Interviewer: The target is a bacterial cyclase, with this sequence: MATAIIEHWLEDYDRWLKVYTEHGPARVAAGMAGATVNQDVNDPNHAYVIKKDADLAAFKAFMDNPELKELMQAAGVKDIRVHIIGEGSVHDG

The starting binder is a nanobody, numbered sequentially along its chain: QVQLAESGGGLVQAGGSLRLSCAASGRTFSLDNMGWFRQAPGKERDFVAGIRVSNGGAYYADSVKGRFTITRDNYKNTLYLQMDSLKPEDTAVYYCKGMVGLSSGWSWSSVWGQGTLVTVSS

Co-folded model of the target and the binder:
Amino acid sequence: MATAIIEHWLEDYDRWLKVYTEHGPARVAAGMAGATVNQDVNDPNHAYVIKKDADLAAFKAFMDNPELKELMQAAGVKDIRVHIIGEGSVHDG
Amino acid sequence: QVQLAESGGGLVQAGGSLRLSCAASGRTFSLDNMGWFRQAPGKERDFVAGIRVSNGGAYYADSVKGRFTITRDNYKNTLYLQMDSLKPEDTAVYYCKGMVGLSSGWSWSSVWGQGTLVTVSS
């Protein structure tokens, strides 16, 4: 299990969000439901999709689907950066 | 690096046709998908059509389906947009875009041409 963080730079957040929302069933079917969408506080067209507790095999299968890149381009995604990190720990300090 | 250069824009009557070209140069093997976008005055830049470089699979915005055709010449590394049945609302600066895969797997960036103006008069 890992946390996946997918940075998106977008032409227009609201247009992208409609497409993202319509794609929801595909995420559910792939085991990729439950991600949060988080906008940069200074740039509404820079968004972070964060999926905690991601199954890496399911994530790979989802991201490897060539239709996903086509959908992203049609939704106005300019750039993608993917980060796969471990689950967080709390350190009292 | 990948560089893109568009050509073929101009003035055309409604109902007419134009063919846009986009020549790709440099590290073109890194291109994953290519596409055409357009920006009308005062509007956001919108997707028009895309093509998967590996197999030529084309996909279109609903507003242009049946009127526009995207193709690619692999030997010339040139992307084309055939625009038929043009309407005044197709007036825009048209941009060629390439999706360049990055070494980290699923990450990618866009490269853009400088744009070519299409004006459709009624």
């Amino acid at each position: 299990m890992a946390t996946a963080i997918i940075e998106h730079w977008l032409e227009d957040y609201d247009r992208w969000l409609k497409v993202y929302t319509e794609h929801g069933p595909a995420r559910v079917a792939a085991g990729m439901a439950g991600a949060t969408v988080n906008q940069d506080v200074n740039d509404p067209n820079h968004a972070y999709v964060i999926k905690k507790d991601a199954d890496l095999a399911a994530f790979k299968a989802f991201m490897d689907n060539p239709e996903l890149k086509e959908l992203m381009q049609a939704a106005g995604v300019k750039d993608i950066r993917v980060h796969i990190i471990g689950e967080g720990s709390v350190h009292d300090g | 690096q990948v560089q893109l250069a568009e050509s073929g824009g101009g003035l055309v009557q409604a109902g007419g046709s134009l063919r846009l070209s986009c020549a790709a140069s440099g590290r073109t093997f890194s291109l994953d998908n290519m596409g055409w976008f357009r920006q009308a005055p005062g509007k956001e830049r919108d997707f028009v059509a895309g093509i998967r470089v590996s197999n030529g699979g084309a996909y279109y915005a609903d507003s242009v389906k049946g009127r526009f055709t995207i193709t690619r010449d692999n030997y010339k590394n040139t992307l084309y947009l055939q625009m038929d049945s043009l309407k005044p609302e197709d007036t825009a600066v048209y941009y060629c875009k390439g999706m360049v895969g990055l070494s980290s797997g699923w990450s990618w960036s866009s490269v853009w041409g400088q744009g070519t103006l299409v004006t459709v008069s009624s």

How does it sit?

Designer: Its CDR3 runs along a target strand, from Lys78 to Val82, pairing backbone to backbone and setting the binder's Trp106 and Trp108 against hydrophobic side chains. CDR1, CDR2 and the framework cover the target helix bearing Lys69, Glu70 and Gln73, while framework charges reach the target's Glu11 and Arg15. All structures and binding effects here are predicted, and none is measured.

Interviewer: How does a variant with G101A and S104E bind compared with the start?

Designer: About the same, by prediction, so the start stays. Neither CDR3 position holds a steady contact with the target before or after, which may explain the tolerance.

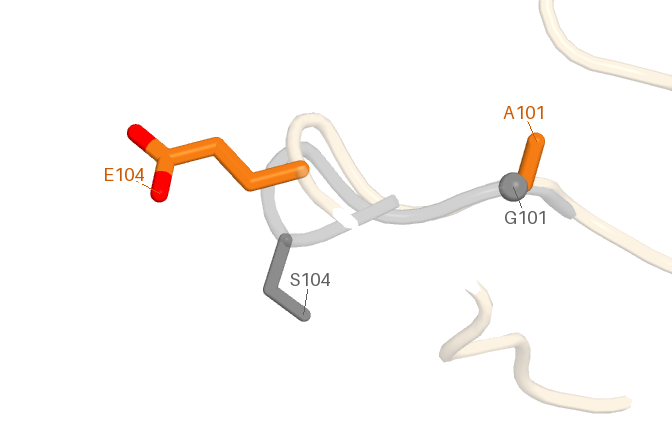
G101A and S104E, with old side chains gray and new ones orange; target residues, blue in these close-ups, are too distant to appear. The close-ups each come from a single predicted structure, whose polar contacts are dashed; the text counts only contacts that most of the models share.

Interviewer: Does D32E with S109G retain, exceed or fall short of that binding?

Designer: It is predicted to retain it, and is not carried forward. In CDR1, the longer Glu32 keeps the salt bridge to the target's Lys69 but loses the packing. Gly109 gives up serine's hydrogen bond to the target's Arg81, so that bond seems dispensable.

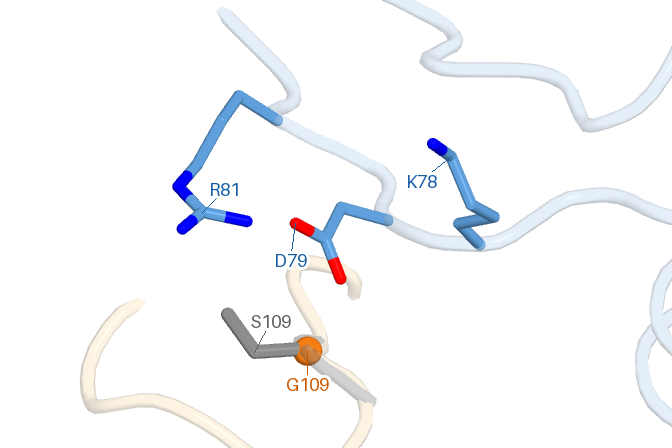
S109G beside target residues Lys78, Asp79 and Arg81.

Interviewer: If we make K97Y and S107W, do we lose affinity?

Designer: Yes, predicted affinity falls sharply, and no reliable bound arrangement emerges. In the starting CDR3, Lys97 and Ser107 hydrogen-bond to the target's backbone at Val77 and Val82, respectively. Bulky rings may fit poorly there, though either mutation could be responsible.

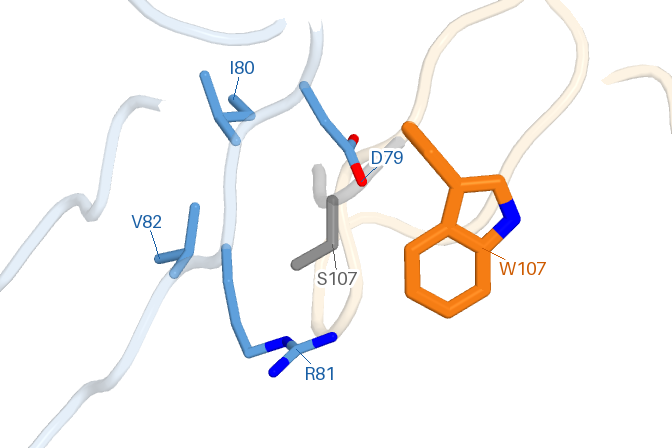
S107W with target residues Asp79, Ile80, Arg81 and Val82.

Interviewer: Do G101S and S107T leave binding unchanged?

Designer: No, modelled binding drops a long way. Ser101 only grazes the target's Lys69, and Thr107 keeps serine's contacts, but the binder's Leu102, Trp108 and Ser109 all lose contacts with the target's Arg81. Threonine's extra methyl might disturb the loop, although Ser101 could also contribute.

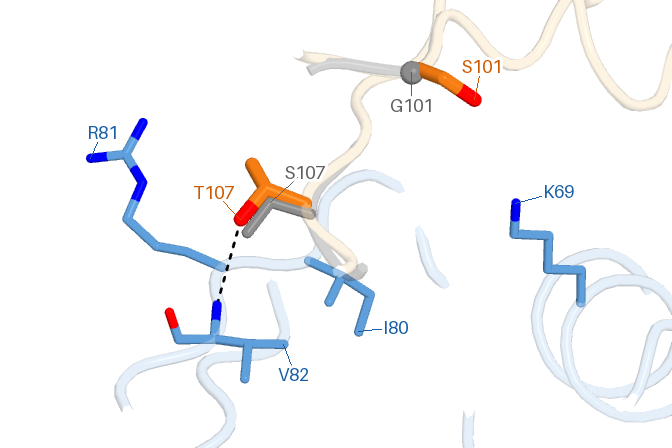
S107T and G101S with target residues Lys69, Ile80, Arg81 and Val82.

Interviewer: With S110N, does the binder become less sticky?

Designer: Yes, much less, in the prediction. The binder's Ser110 hydrogen-bonds with the target's Lys78 and Asp79. Asparagine still holds Lys78 and reaches the target's Val77, but the Asp79 bond goes, as does the salt bridge from binder Arg45 to target Glu11. The larger side chain probably shifts how the nanobody sits.

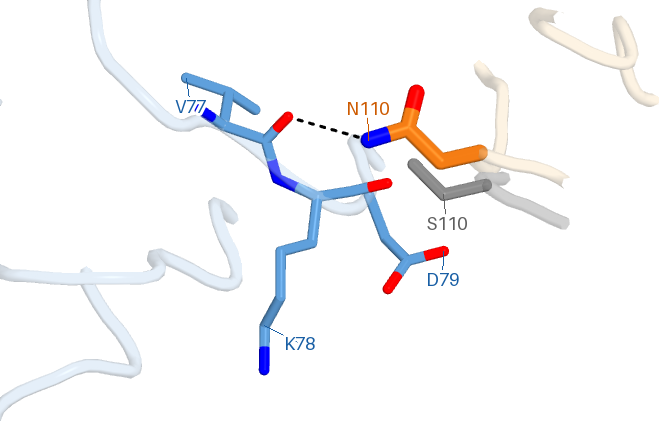
S110N against target residues Val77, Lys78 and Asp79.

Interviewer: Is R52H with S107R likely to strengthen binding?

Designer: No, it probably weakens it greatly, and the binder's placement becomes uncertain. Arg52 in CDR2 rests on the target's Pro66 and forms a salt bridge with its Glu70, which a shorter, mostly neutral histidine would struggle to replace. Arg107 would also bring positive charge near the target's Arg81. Either could matter.

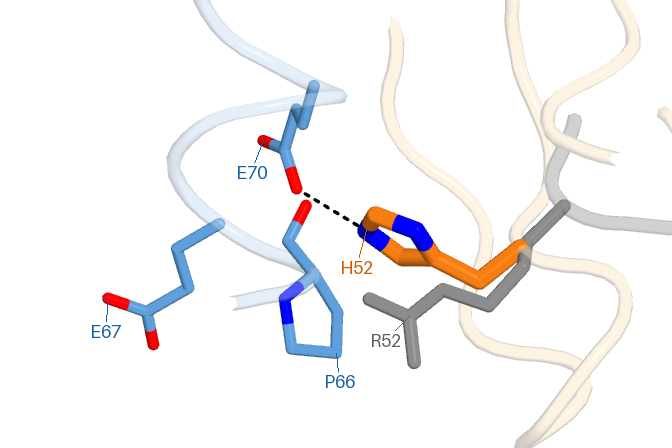
R52H near target residues Pro66, Glu67 and Glu70.

Interviewer: How does the variant with Y59R and S109N compare?

Designer: It is predicted to bind far more weakly, with no dependable structure to inspect. Tyr59 in CDR2 lies against the target's Glu70 and hydrogen-bonds to its Gln73. Losing that ring is a plausible cause, but Asn109 replaces the serine bonded to the target's Arg81 and may share the blame.

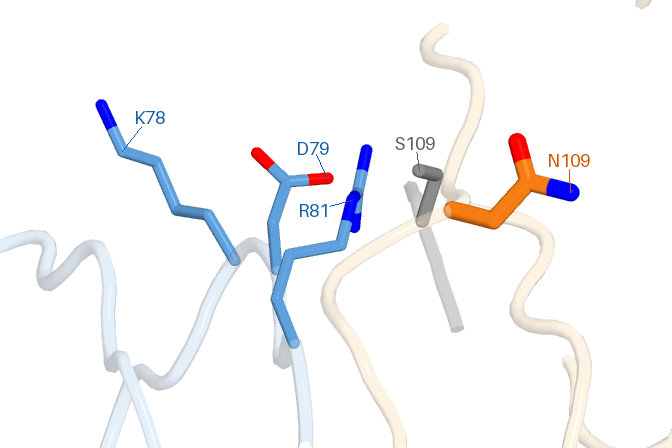
S109N, laid onto the earlier design's pose, with target residues Lys78, Asp79 and Arg81.

Interviewer: Where do W108Y and S110Y leave us against the best design so far?

Designer: Far short in predicted binding, with no convincing placement. The binder's Trp108 packs against the target's Met72 and the stretch from Val77 to Ile80. Tyrosine would bring a hydroxyl into that largely greasy patch, while Tyr110 may crowd the strand pairing. Their effects cannot be separated.

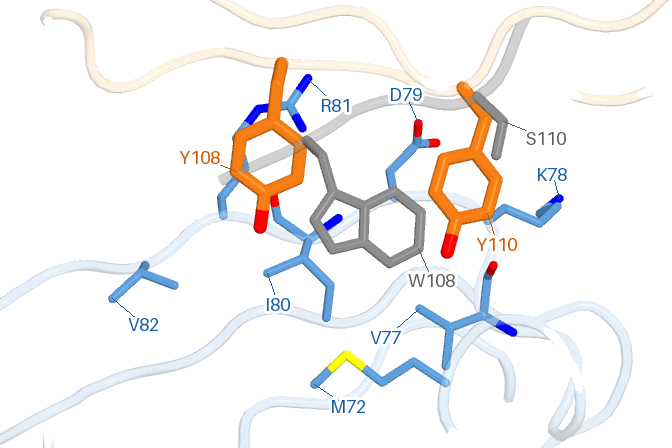
W108Y and S110Y, laid onto the earlier design's pose, with target residues Met72 and Val77 through Val82.

Interviewer: Do F29D and G105P cost us affinity?

Designer: No, we gain predicted affinity, and this becomes the best design so far. Position 29 in CDR1 has no steady target contact either way, and Pro105 merely brushes the target's Val82. The binder's Tyr59 adds packing against target Gln73. Proline may stiffen CDR3 in a useful shape, but neither mutation can be credited alone.

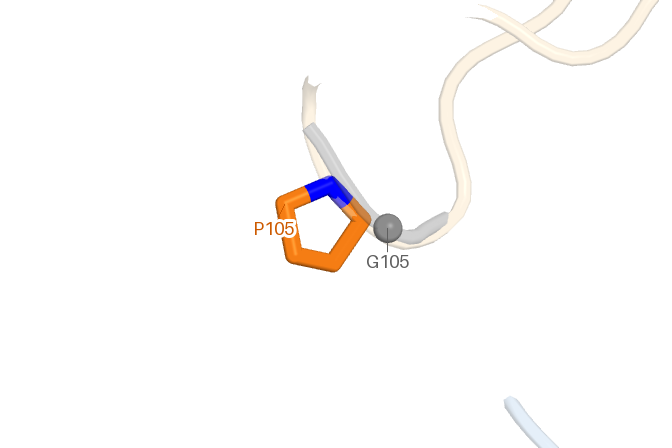
G105P, with no target residue close enough to draw.

Interviewer: Is binding unchanged by M34T and M99E?

Designer: No, computed binding goes down. Position 34 in CDR1 hardly reaches the target's Gln73 either way. In CDR3, Glu99 trades methionine's packing on the target's Lys69 and Gln73 for a salt bridge to Lys69, and binder Lys97 loses its bond to target Val77. The new charge pair may not repay the lost packing.

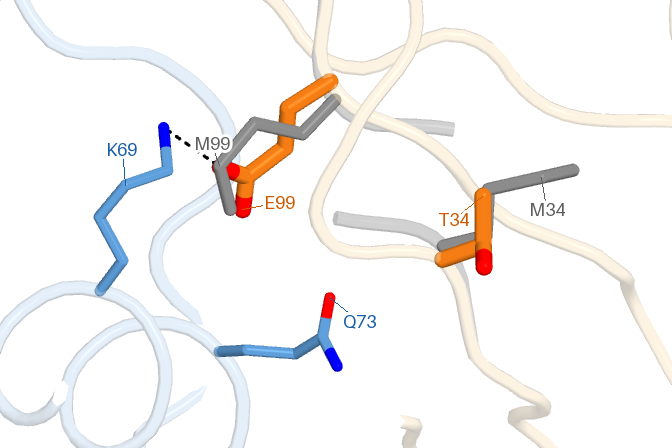
M99E and M34T with target residues Lys69 and Gln73.

Interviewer: Does Y59W make the binder less sticky?

Designer: Yes, it is modelled as less sticky. Tryptophan still lies on the target's Glu70 but loses tyrosine's packing and hydrogen bond with target Gln73, and binder Phe47 loses its packing there too. This suggests that tyrosine's size and hydroxyl suit the site better than a larger ring.

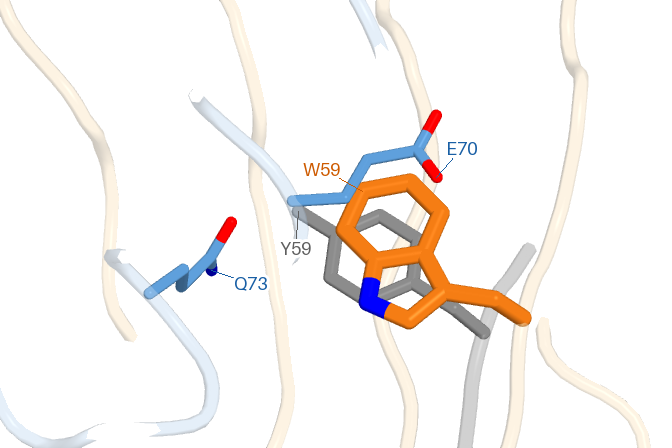
Y59W beside target residues Glu70 and Gln73.

Interviewer: Are D32K and M99Y likely to strengthen binding?

Designer: No, they probably weaken it severely. Lys32 replaces a salt bridge to the target's Lys69 with a like charge that scarcely meets it. Tyr99 keeps packing on target Gln73 but leaves Lys69, and the binder's Phe37 and Phe47 lose their packing on Gln73. Repulsion and bulk are both plausible causes.

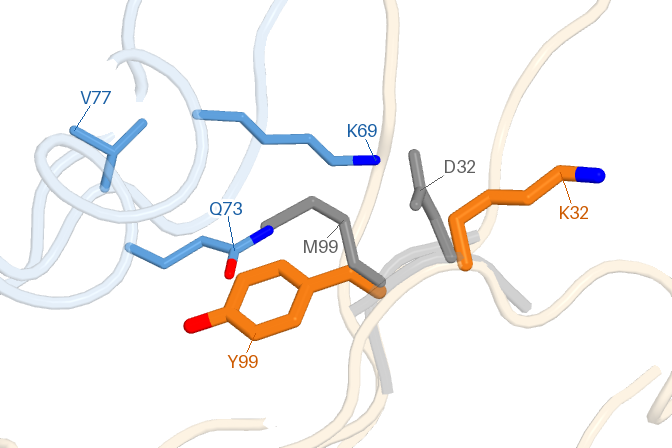
M99Y and D32K with target residues Lys69, Gln73 and Val77.

Interviewer: How does a variant with S104E and S109H bind?

Designer: More tightly, by prediction, so it is now the best design so far. His109 packs against the target's Asp79, replacing serine's hydrogen bonds to Asp79 and Arg81, and the binder's Met34 and Lys97 gain hydrogen bonds to target Gln73. Glu104 makes no steady contact and was neutral alongside G101A, which points toward histidine without isolating it.

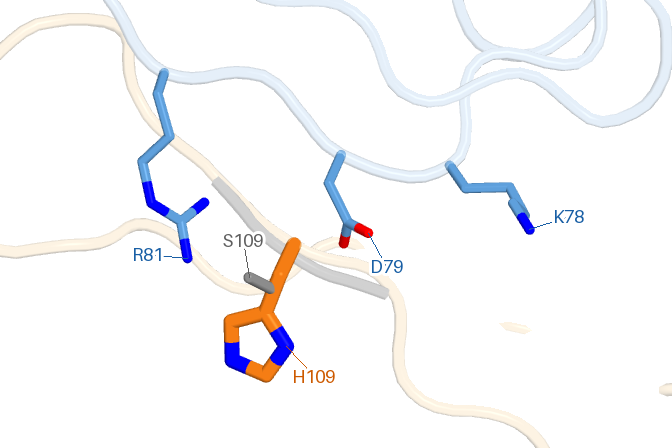
S109H with target residues Lys78, Asp79 and Arg81.

Interviewer: Does Y59W with K97D match, exceed or fall short of that?

Designer: It falls far short in the prediction, and the bound arrangement is unresolved. Trp59 was already unfavorable alone. Aspartate is short and cannot donate the hydrogen bonds that the binder's Lys97 makes to the target's Gln73 and Val77, so it likely deepens the loss.

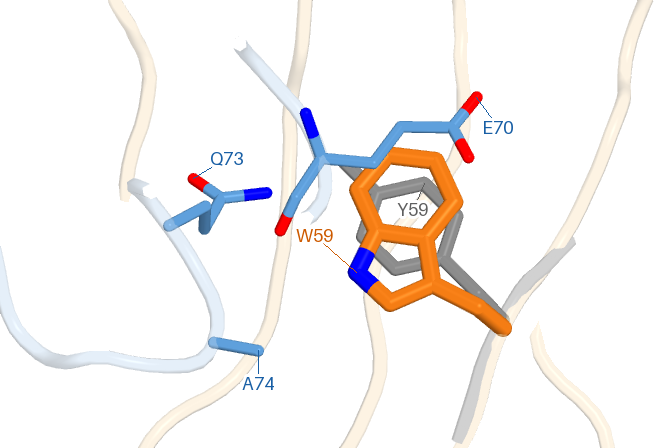
Y59W, laid onto the earlier design's pose, with target residues Glu70, Gln73 and Ala74.

Interviewer: If we make G35R and P105L, do we lose affinity?

Designer: Yes, a great deal of predicted affinity. In CDR1, Arg35 presses on the target's Gln73, which glycine only skimmed, while the binder's Met34 and Phe37 lose their contacts with it. Leu105, like proline, just brushes target Val82. Crowding at Gln73 or a looser CDR3 could account for the drop.

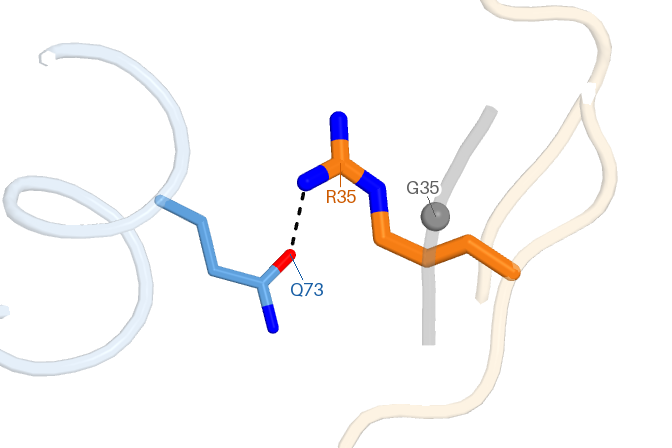
G35R next to the target's Gln73.

Interviewer: Do N33D and W108F leave binding unchanged?

Designer: Yes, predicted binding is about level, and the best design so far stands. Asp33 in CDR1 packs on the target's Lys69, which asparagine only grazed. Phe108 covers less surface than tryptophan but keeps packing on the target's Met72 and Ile80, plus the backbone pairing with Ile80. Those may be the essential contacts, unless Asp33 masks a loss.

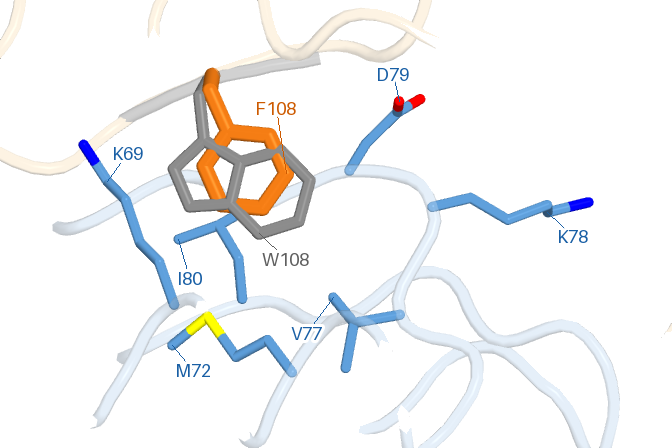
W108F among target residues Lys69, Met72 and Val77 through Ile80.

Interviewer: With L31I, does the binder become less sticky?

Designer: No, it is predicted to be stickier, and becomes the best design so far. Neither side chain at this CDR1 position steadily touches the target. The binder's Trp108 gains packing on target Lys69, while hydrogen bonds from Lys97 to target Gln73 and from Trp108 to target Arg81 disappear. The contacts don't readily explain the gain.

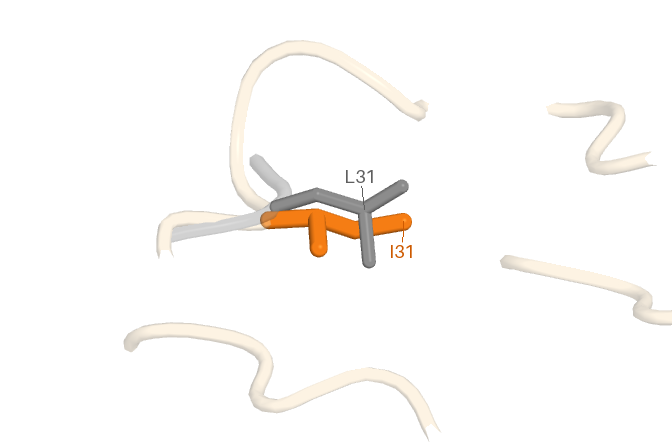
L31I, with no target residue near enough to show.

Interviewer: Is S107T with H109S likely to strengthen binding?

Designer: No, it probably weakens it. Thr107 still packs on the target's Arg81 but loses serine's hydrogen bond to the backbone of target Val82. Ser109 swaps histidine's packing for hydrogen bonds to the target's Asp79 and Arg81. Both variants containing Thr107 fare worse, though neither tests it alone.

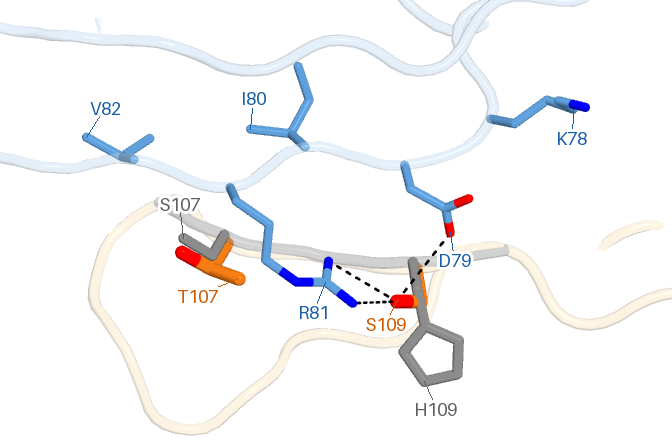
S107T and H109S along target residues Lys78 through Val82.

Interviewer: How does the S110Q variant compare with the best design so far?

Designer: It is expected to bind far more weakly. Glutamine keeps the backbone pairing but loses serine's side-chain hydrogen bond to the backbone of target Lys78. As with asparagine, the salt bridge from binder Arg45 to target Glu11 breaks, again suggesting little room here.

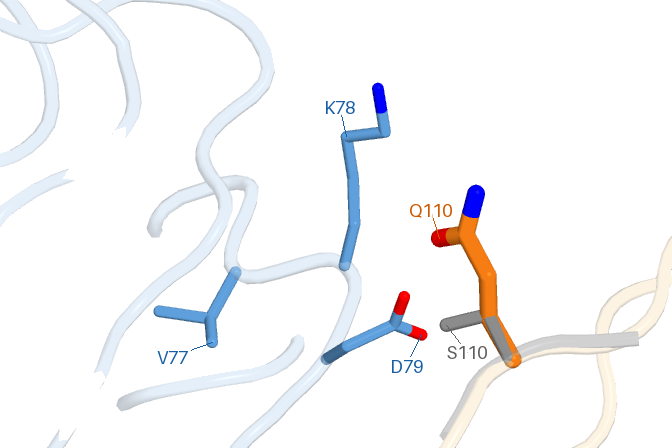
S110Q against target residues Val77, Lys78 and Asp79.

Interviewer: Which design is best overall?

Designer: The one carrying F29D, L31I, S104E, G105P and S109H: QVQLAESGGGLVQAGGSLRLSCAASGRTDSIDNMGWFRQAPGKERDFVAGIRVSNGGAYYADSVKGRFTITRDNYKNTLYLQMDSLKPEDTAVYYCKGMVGLSEPWSWHSVWGQGTLVTVSS

It is predicted to bind far better than the start, with a confidently modelled interface in which its Glu104 now forms a salt bridge with the target's Arg81.

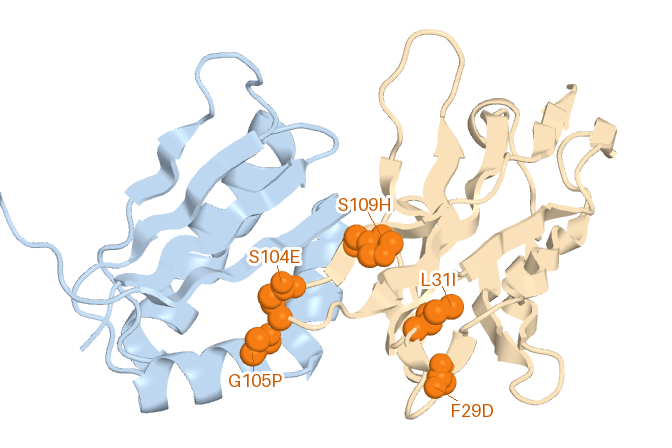
The whole final complex, target pale blue and binder pale orange, with side chains that differ from the start as orange spheres.

Interviewer: So what does this target want from a binder?

Designer: The predictions favor a CDR3 paired with the target's strand, with small serines at binder positions 107 and 110, a hydrophobic aromatic at 108 over the target's Met72 and Ile80, and histidine at 109 against its Asp79. The binder's Trp106 packs extensively, though no variant tests it.

Along the target's helix, they favor an acidic binder residue at 32 for Lys69, arginine at 52 for Glu70, and Tyr59 and Met99 around Gln73, with binder Lys97 reaching the target's Val77 backbone. Much of this rests on paired mutations, so individual roles remain inferences.

The gains come from changes at the edge of the interface or outside it. The predictions argue against enlarging binder positions 107 and 110, reversing charges at 32 or 97, and crowding the target's Gln73.